# Side-chain swaps in a nanobody against a PilZ domain-containing protein

The target is a PilZ domain-containing protein from Nitrospira.

Target sequence: MVPMAHGRNVSRVTVTADVILFSILTRESAEGTLVDISRKGVRLTTDQSFRRDQKLALNLTLPWDKPPIDVLLAAVKWARGNQIGVEFIDLEEDNQVLLNTFLQSCGKL

Starting nanobody, numbered sequentially like the target: QVQLQESGGGLVQAGGSLRLSCAASGTTSSINVRGWYRQAPGKEREFVATITRGGISNYADSVKGRFTISRDNAKNTVYLQMNSLKPEDTAVYYCAVTDLGRLWFGRYKDYWGQGTQVTVSS

A model of the two together, with the target as the first chain:
């Protein structure tokens, strides 16, 4: 087994995908586009404004033939221009398994 | 189709406690996030607390340390334990649920209870 370069297989995968963001605070939804994803979070673009530490739920429609991934709770870690970084707080086991499988399939490219 | 039934509101003196309950029935298997929101007269509805299906809670700053959200999965019920109540906690409290599986079609349905009045007298 050859160790992967730091930050490749265990960090982020570049992927374009639809994201629905749901504000726990206001119960309003917004749309975004994924830029990259890891097992711990996402970077995405959106036309809506978000604040650091704002709590969200996410629905991720990844480019494969499986159901969208639900993130029950996440927090905005940074916002810069039209991009935000979001960290997962509650990603249930079944969805974590799906995400890990997706990341593995992309890492083998 | 989810039905929500709230209970436990009432009149209490400042410093007192109340426990609100919200029982869910109907097609409940898709409920991912459950929460409490409140609306005082002349104000917009505001977030109070949420709890995920996995048990992770989140609170508004104004209630942290005084309110505790919890759940009983066997009864499909969530609770809001409200301690050290203040007159500014006076509001109608609403239970709400979220079905994340419907968000991606733009068909999110807003499931709310009818509300329960909490009045905190000084």
């Amino acid at each position: 087994m050859v160790p992967m370069a730091h930050g490749r297989n265990v960090s982020r995968v570049t992927v374009t995908a639809d994201v629905i963001l749901f504000s726990i605070l206001t119960r309003e939804s917004a749309e975004g586009t994924l830029v990259d994803i890891s097992r711990k979070g996402v970077r995405l673009t959106t036309d809506q404004s978000f604040r650091r530490d704002q709590k969200l739920a996410l629905n991720l429609t990844l480019p494969w033939d499986k159901p969208p991934i639900d993130v029950l709770l996440a927090a905005v870690k940074w916002a810069r221009g039209n991009q935000i970084g979001v960290e997962f707080i509650d990603l249930e086991e079944d969805n974590q398994v799906l995400l890990n499988t997706f990341l593995q399939s992309c890492g083998k490219l | 189709q989810v039905q929500l039934q709230e209970s436990g509101g009432g009149l209490v003196q400042a410093g007192g406690s109340l426990r609100l309950s919200c029982a869910a029935s109907g097609t409940t298997s898709s409920i991912n996030v459950r929460g409490w929101y409140r609306q005082a007269p002349g104000k917009e509805r505001e977030f109070v607390a949420t709890i995920t299906r996995g048990g992770i809670s989140n609170y508004a700053d104004s209630v942290k340390g005084r309110f505790t959200i919890s759940r009983d999965n066997a009864k499909n019920t969530v609770y809001l334990q409200m301690n050290s109540l203040k007159p500014e906690d006076t509001a109608v409290y609403y239970c709400a649920v979220t079905d994340l599986g419907r968000l991606w079609f733009g068909r999110y349905k807003d499931y709310w209870g009818q509300g329960t009045q909490v009045t905190v007298s000084s």

All structures and outcomes here come from computation, and none was measured in an experiment.

## Trial 1

Q: The starting design is the first reference. What does the swap L100Y in its CDR3 loop do?

A: Predicted affinity falls sharply. Leucine rests against target A57, D70 and L72, whereas the tyrosine variant cannot be placed reliably. The ring may be too large for this spot.

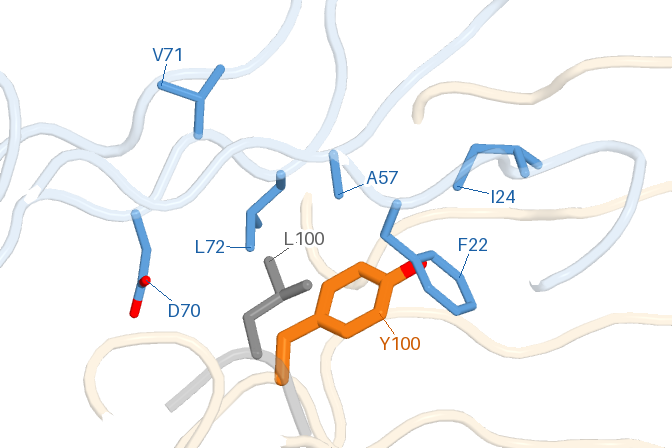
L100Y, with the old side chain in gray, the new one in orange and target residues, including A57, D70 and L72, in blue. The close-ups each come from a single predicted structure, whose polar contacts are dashed; a bond that most other predictions lack is treated as absent in the text.

## Trial 2

Q: How does I56L in CDR2 fare?

A: It is a far poorer predicted binder. Isoleucine lies against target D90, and with leucine no dependable complex emerges. Since the two are equal in size, their branching may matter.

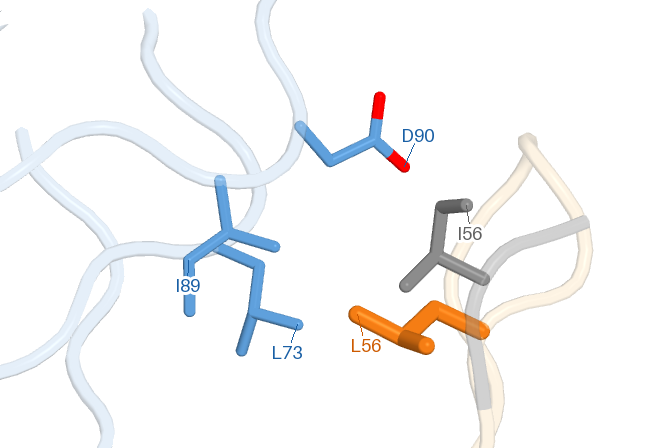
I56L beside target L73, I89 and D90.

## Trial 3

Q: What follows from T98L in CDR3?

A: The modelled interaction gets much stronger, and this becomes the reference. Threonine touched target F22 and hydrogen-bonded to target R27; leucine keeps only F22. Binder Y37 also loses its bond to R27, while binder W104 reaches target I20. A larger nonpolar surface against the F22 ring plausibly outweighs the lost bonds.

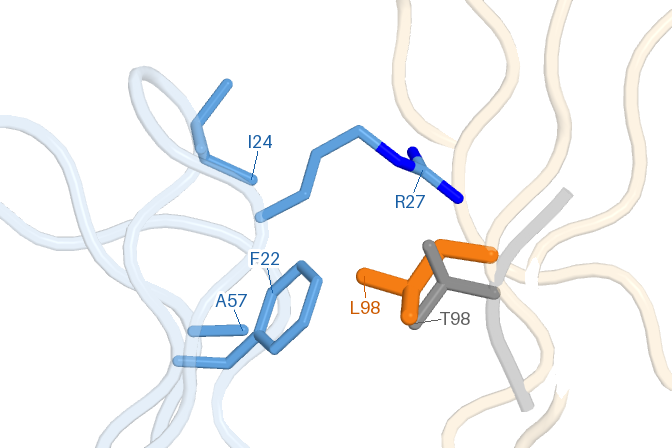
T98L near target F22 and R27.

## Trial 4

Q: What happens when W104R and Y108Q are made together in CDR3?

A: Predicted affinity drops steeply. Tryptophan covered target I20, L58 and N59 and hydrogen-bonded to D70, but arginine meets just P68. Glutamine stays on target F22 without tyrosine's bond to R27, and binder V97 loses its backbone bond there too. Neither swap can be blamed alone.

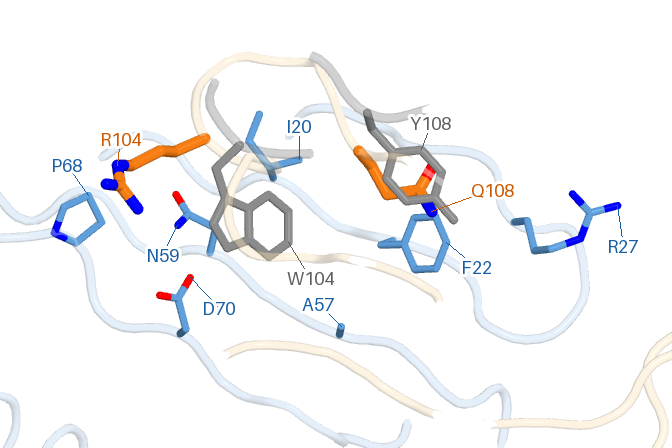
W104R and Y108Q with target I20, F22, R27 and P68.

## Trial 5

Q: What is the effect of I31L in CDR1?

A: The modelled interaction gets weaker. Isoleucine had no lasting contact, and leucine reaches target D70. However, binder N32, V97 and L98 lose their respective contacts with target L72, R27 and F22. New contacts form elsewhere, suggesting a shift to a less favorable fit.

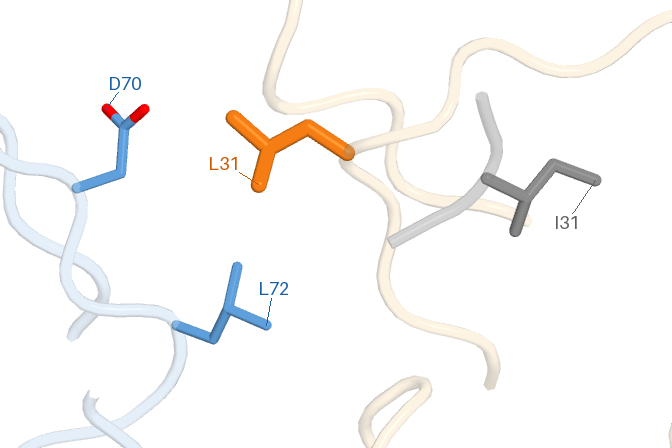
I31L near target D70 and L72, with the old binder overlaid on the new pose.

## Trial 6

Q: How does the design respond to R53S in CDR2?

A: It becomes a much poorer predicted binder. Arginine's salt bridge to target E92 gives way to hydrogen bonds from serine and the binder's G54 backbone. Neutral bonds apparently cannot replace the charge pair.

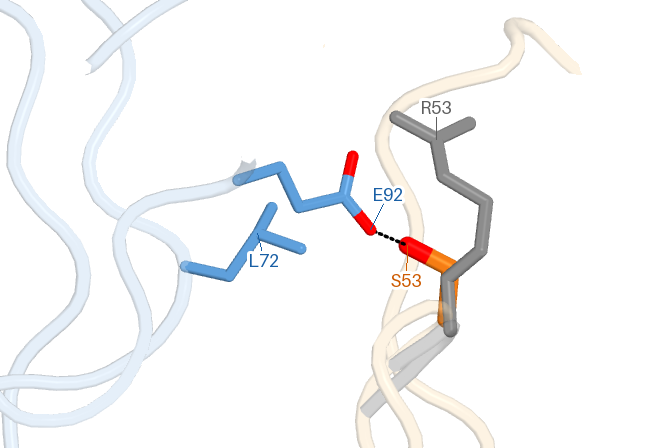
R53S beside target L72 and E92.

## Trial 7

Q: What comes of pairing N32V in CDR1 with G54K in CDR2?

A: Predicted affinity falls a long way. Valine meets target L72 as asparagine did, and lysine leans on target D90, which glycine only grazed. Binder L103 leaves target F22, but these modest changes do not clearly explain the loss.

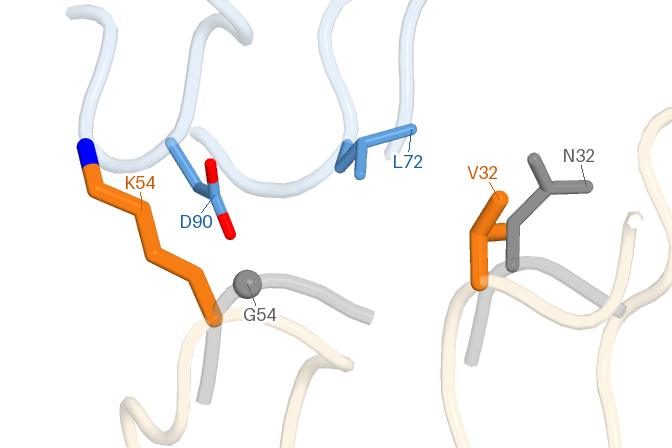
N32V and G54K with target L72 and D90.

## Trial 8

Q: What does L98E do in CDR3?

A: The modelled interaction gets far weaker. Leucine sat on target F22, and the glutamate variant finds no trustworthy placement. Burying a negative charge against that nonpolar ring is probably costly.

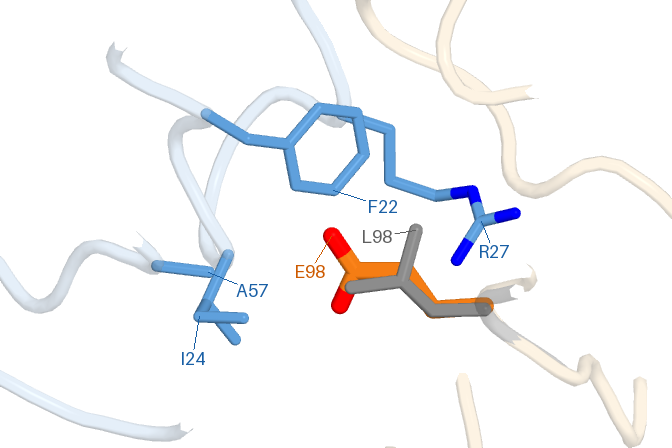
L98E overlaid on the earlier design's pose, near target F22 and R27.

## Trial 9

Q: How do A96R and V97G, at the start of CDR3, fare together?

A: They give a far poorer predicted binder, with no reliable docking. Alanine just brushed target R27, and valine's backbone hydrogen-bonded to it. The new arginine may repel R27, glycine may loosen the loop, or both.

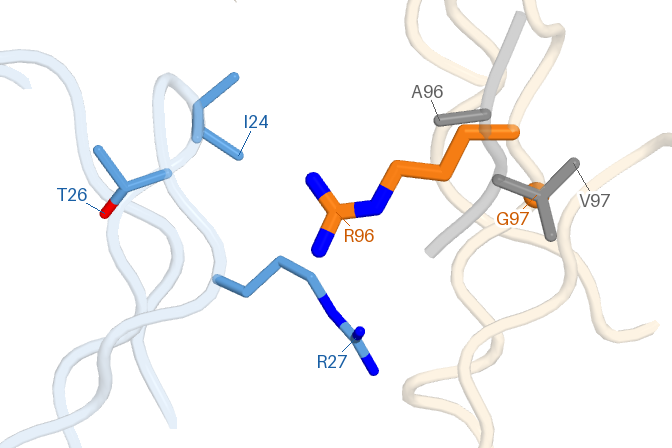
A96R and V97G near target I24, T26 and R27.

## Trial 10

Q: What about N58W in CDR2?

A: Predicted affinity falls. Both side chains lie against target K55, so the large ring adds no partner. The contacts leave the decline unexplained.

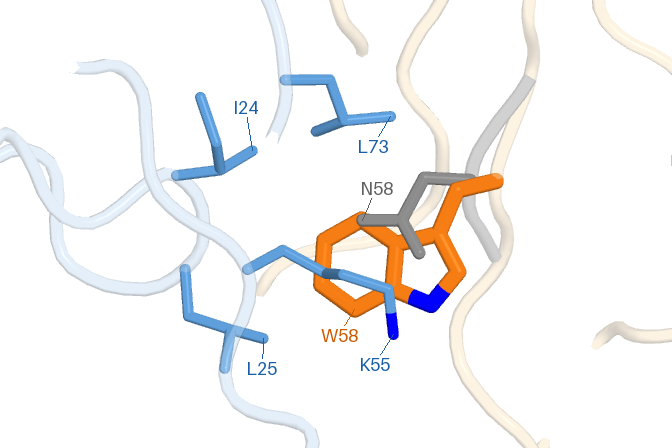
N58W with target I24, L25, K55 and L73.

## Trial 11

Q: What happens when W104R is combined with Y108D in CDR3?

A: Predicted affinity rises, and both swaps join the reference. Arginine lies along target I20, N59 and P68, without tryptophan's bond to D70. Aspartate gives up tyrosine's contacts with target F22 and R27, while binder A96 settles against R27.

Only position 108 differs from trial 4, so aspartate outperforms glutamine alongside binder R104. Its negative charge may suit the nearby positive R27 even without steady contact.

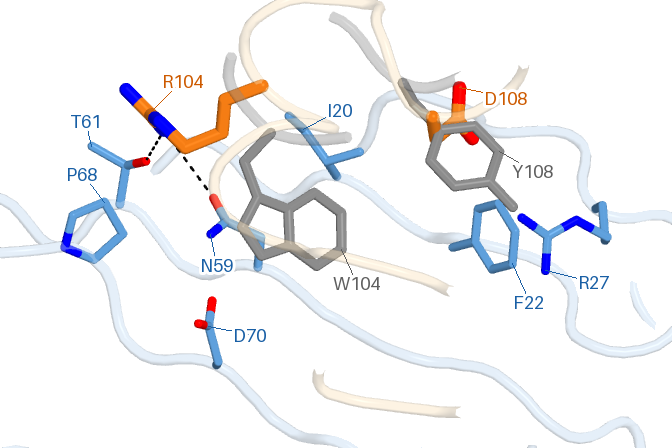
W104R and Y108D with target I20, R27, N59 and P68.

## Trial 12

Q: What does D108F do at that same CDR3 position?

A: The modelled interaction weakens greatly. Unlike aspartate, phenylalanine presses on target F22 and R27, but binder A96 and V97 lose their contacts with R27, and binder N32 leaves target L72. The ring seems to gain its contacts at the expense of more useful ones.

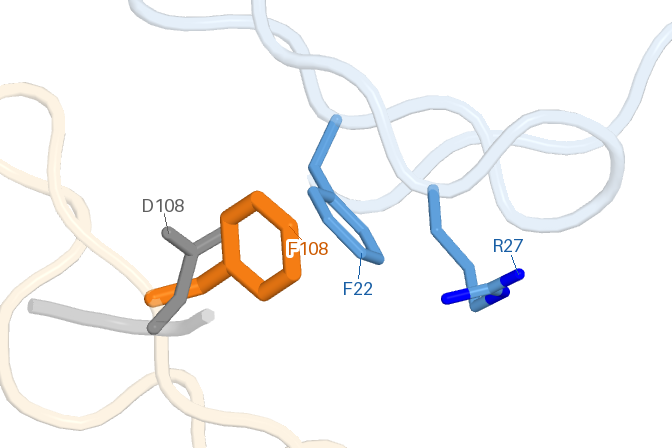
D108F beside target F22 and R27.

## Trial 13

Q: How does L100V in CDR3 turn out?

A: It is a better predicted binder and becomes the reference. Valine keeps leucine's contacts with target A57, D70 and L72 and adds a backbone hydrogen bond to N59. The binder's G101 backbone now bonds to D70, and its L103 reaches N59. The shorter side chain probably lets the loop sit closer to the target's strands.

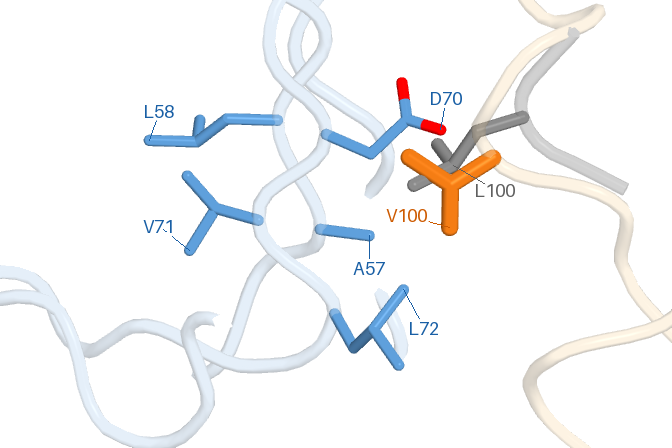
L100V among target A57, D70 and L72.

## Trial 14

Q: What if L98T and V100L restore two starting residues in CDR3?

A: Predicted affinity drops heavily. Threonine stays on target F22 and regains its bond to R27, while binder positions 100 and 103 lose hold of target N59. This agrees with trials 3 and 13, though each swap's share here is unknown.

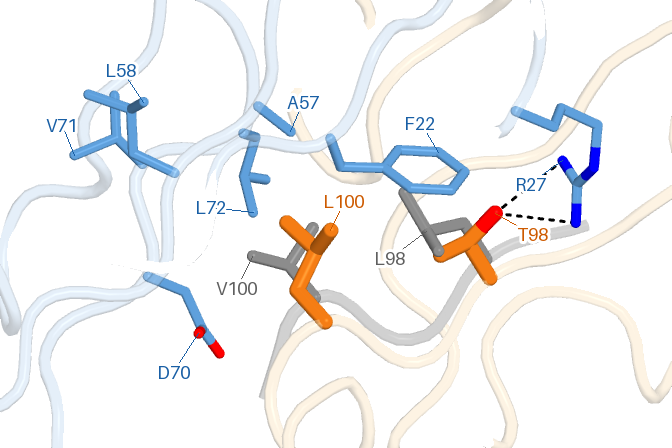
L98T and V100L with target F22, R27, A57 and L72.

## Trial 15

Q: What results from N58L in CDR2 together with V100A in CDR3?

A: The design is a much poorer predicted binder. Leucine touches target K55 as asparagine did. Alanine retains target D70 but loses A57, L72 and the bond to N59, and binder G101 loses its bond to D70. Alanine may be too small, although N58L could contribute.

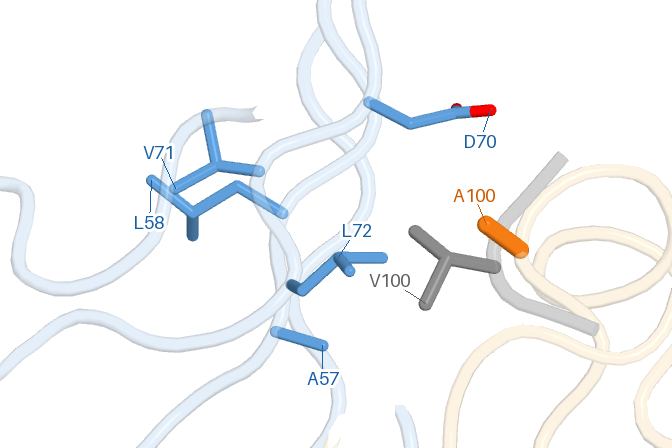
V100A among target A57, D70 and L72.

## Trial 16

Q: Where does R53I in CDR2 lead?

A: The modelled interaction gets much weaker. Isoleucine touches target E92 but cannot form arginine's salt bridge, and binder G101 and L103 lose their links to target D70 and N59. As with serine, the missing positive charge is the likely cause.

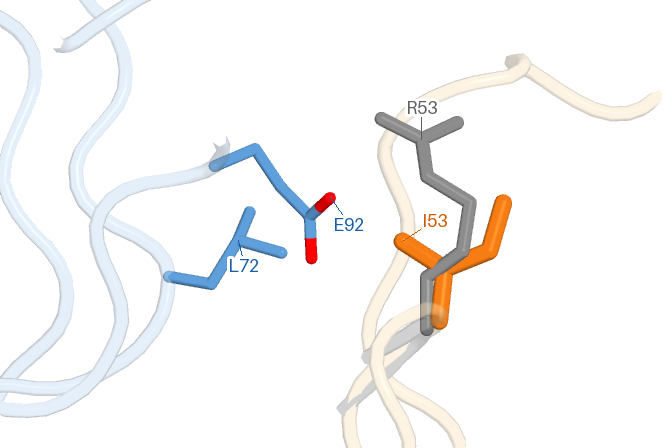
R53I beside target L72 and E92.

## Trial 17

Q: What do T52N in CDR2 and R107Y in CDR3 do together?

A: Predicted affinity falls sharply, and the binder's placement becomes uncertain. Threonine sat against target L72 and D90 and hydrogen-bonded to the latter, whereas binder R107 had no stable partner. That points toward T52N, but the pair does not isolate it.

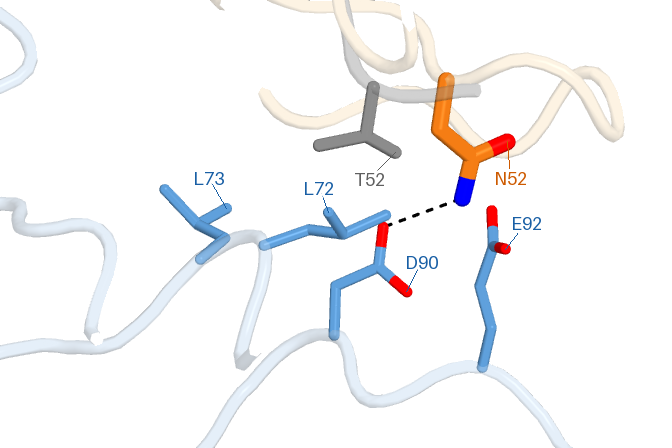
T52N near target L72 and D90.

## Trial 18

Q: What is the outcome of L103F in CDR3?

A: It is a far poorer predicted binder. Phenylalanine keeps leucine's contacts with target I20 and F22 but loses N59, and binder G101 no longer bonds to target D70. The bulkier ring may lift the loop away.

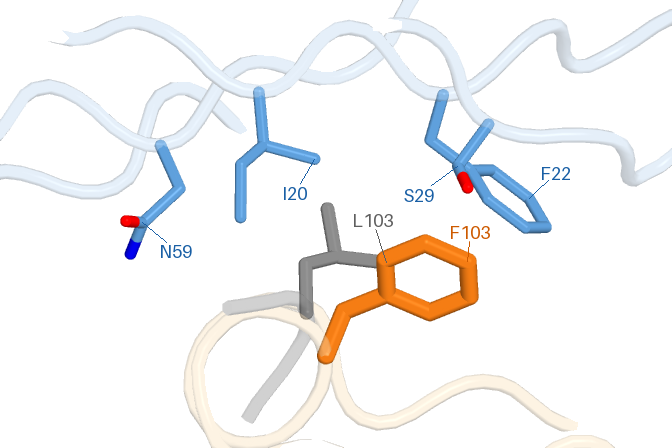
L103F with target I20, F22 and N59.

## What the predictions favor

The best design overall comes from trial 13. It carries T98L, L100V, W104R and Y108D, and is a far better predicted binder than the start, with a confidently modelled interface.

Final sequence: QVQLQESGGGLVQAGGSLRLSCAASGTTSSINVRGWYRQAPGKEREFVATITRGGISNYADSVKGRFTISRDNAKNTVYLQMNSLKPEDTAVYYCAVLDVGRLRFGRDKDYWGQGTQVTVSS

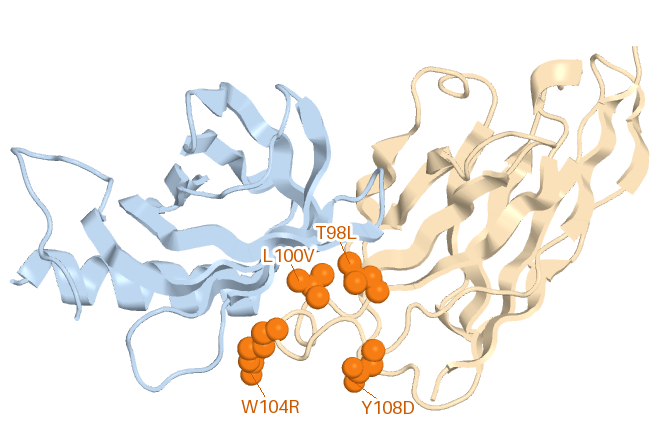
The final complex, with the target in pale blue, the binder in pale orange and side chains that differ from the start as orange spheres.

In CDR3, the predictions favor nonpolar side chains of closely matched size: leucine at 98 on target F22, valine at 100 against target A57, D70 and L72, and leucine at 103 across target I20, F22 and N59. With these, the loop's backbone hydrogen-bonds to N59 and D70. Binder R104 and D108 are favored as a pair, although in the final model R104 touches only target P68 and D108 has no steady partner.

In CDR2, they favor arginine at 53 opposite target E92, with binder T52 and I56 kept against target D90. The binder's framework residues Y37, F47 and W112, never varied, cover the target patch formed by I24, L25 and R27.

The models argue against aromatic rings at binder positions 58, 100 and 103, phenylalanine at 108, a negative charge at 98 and loss of the positive charge at 53. They also discourage new contacts that come at the cost of existing backbone hydrogen bonds, such as the one from binder V97 to target R27.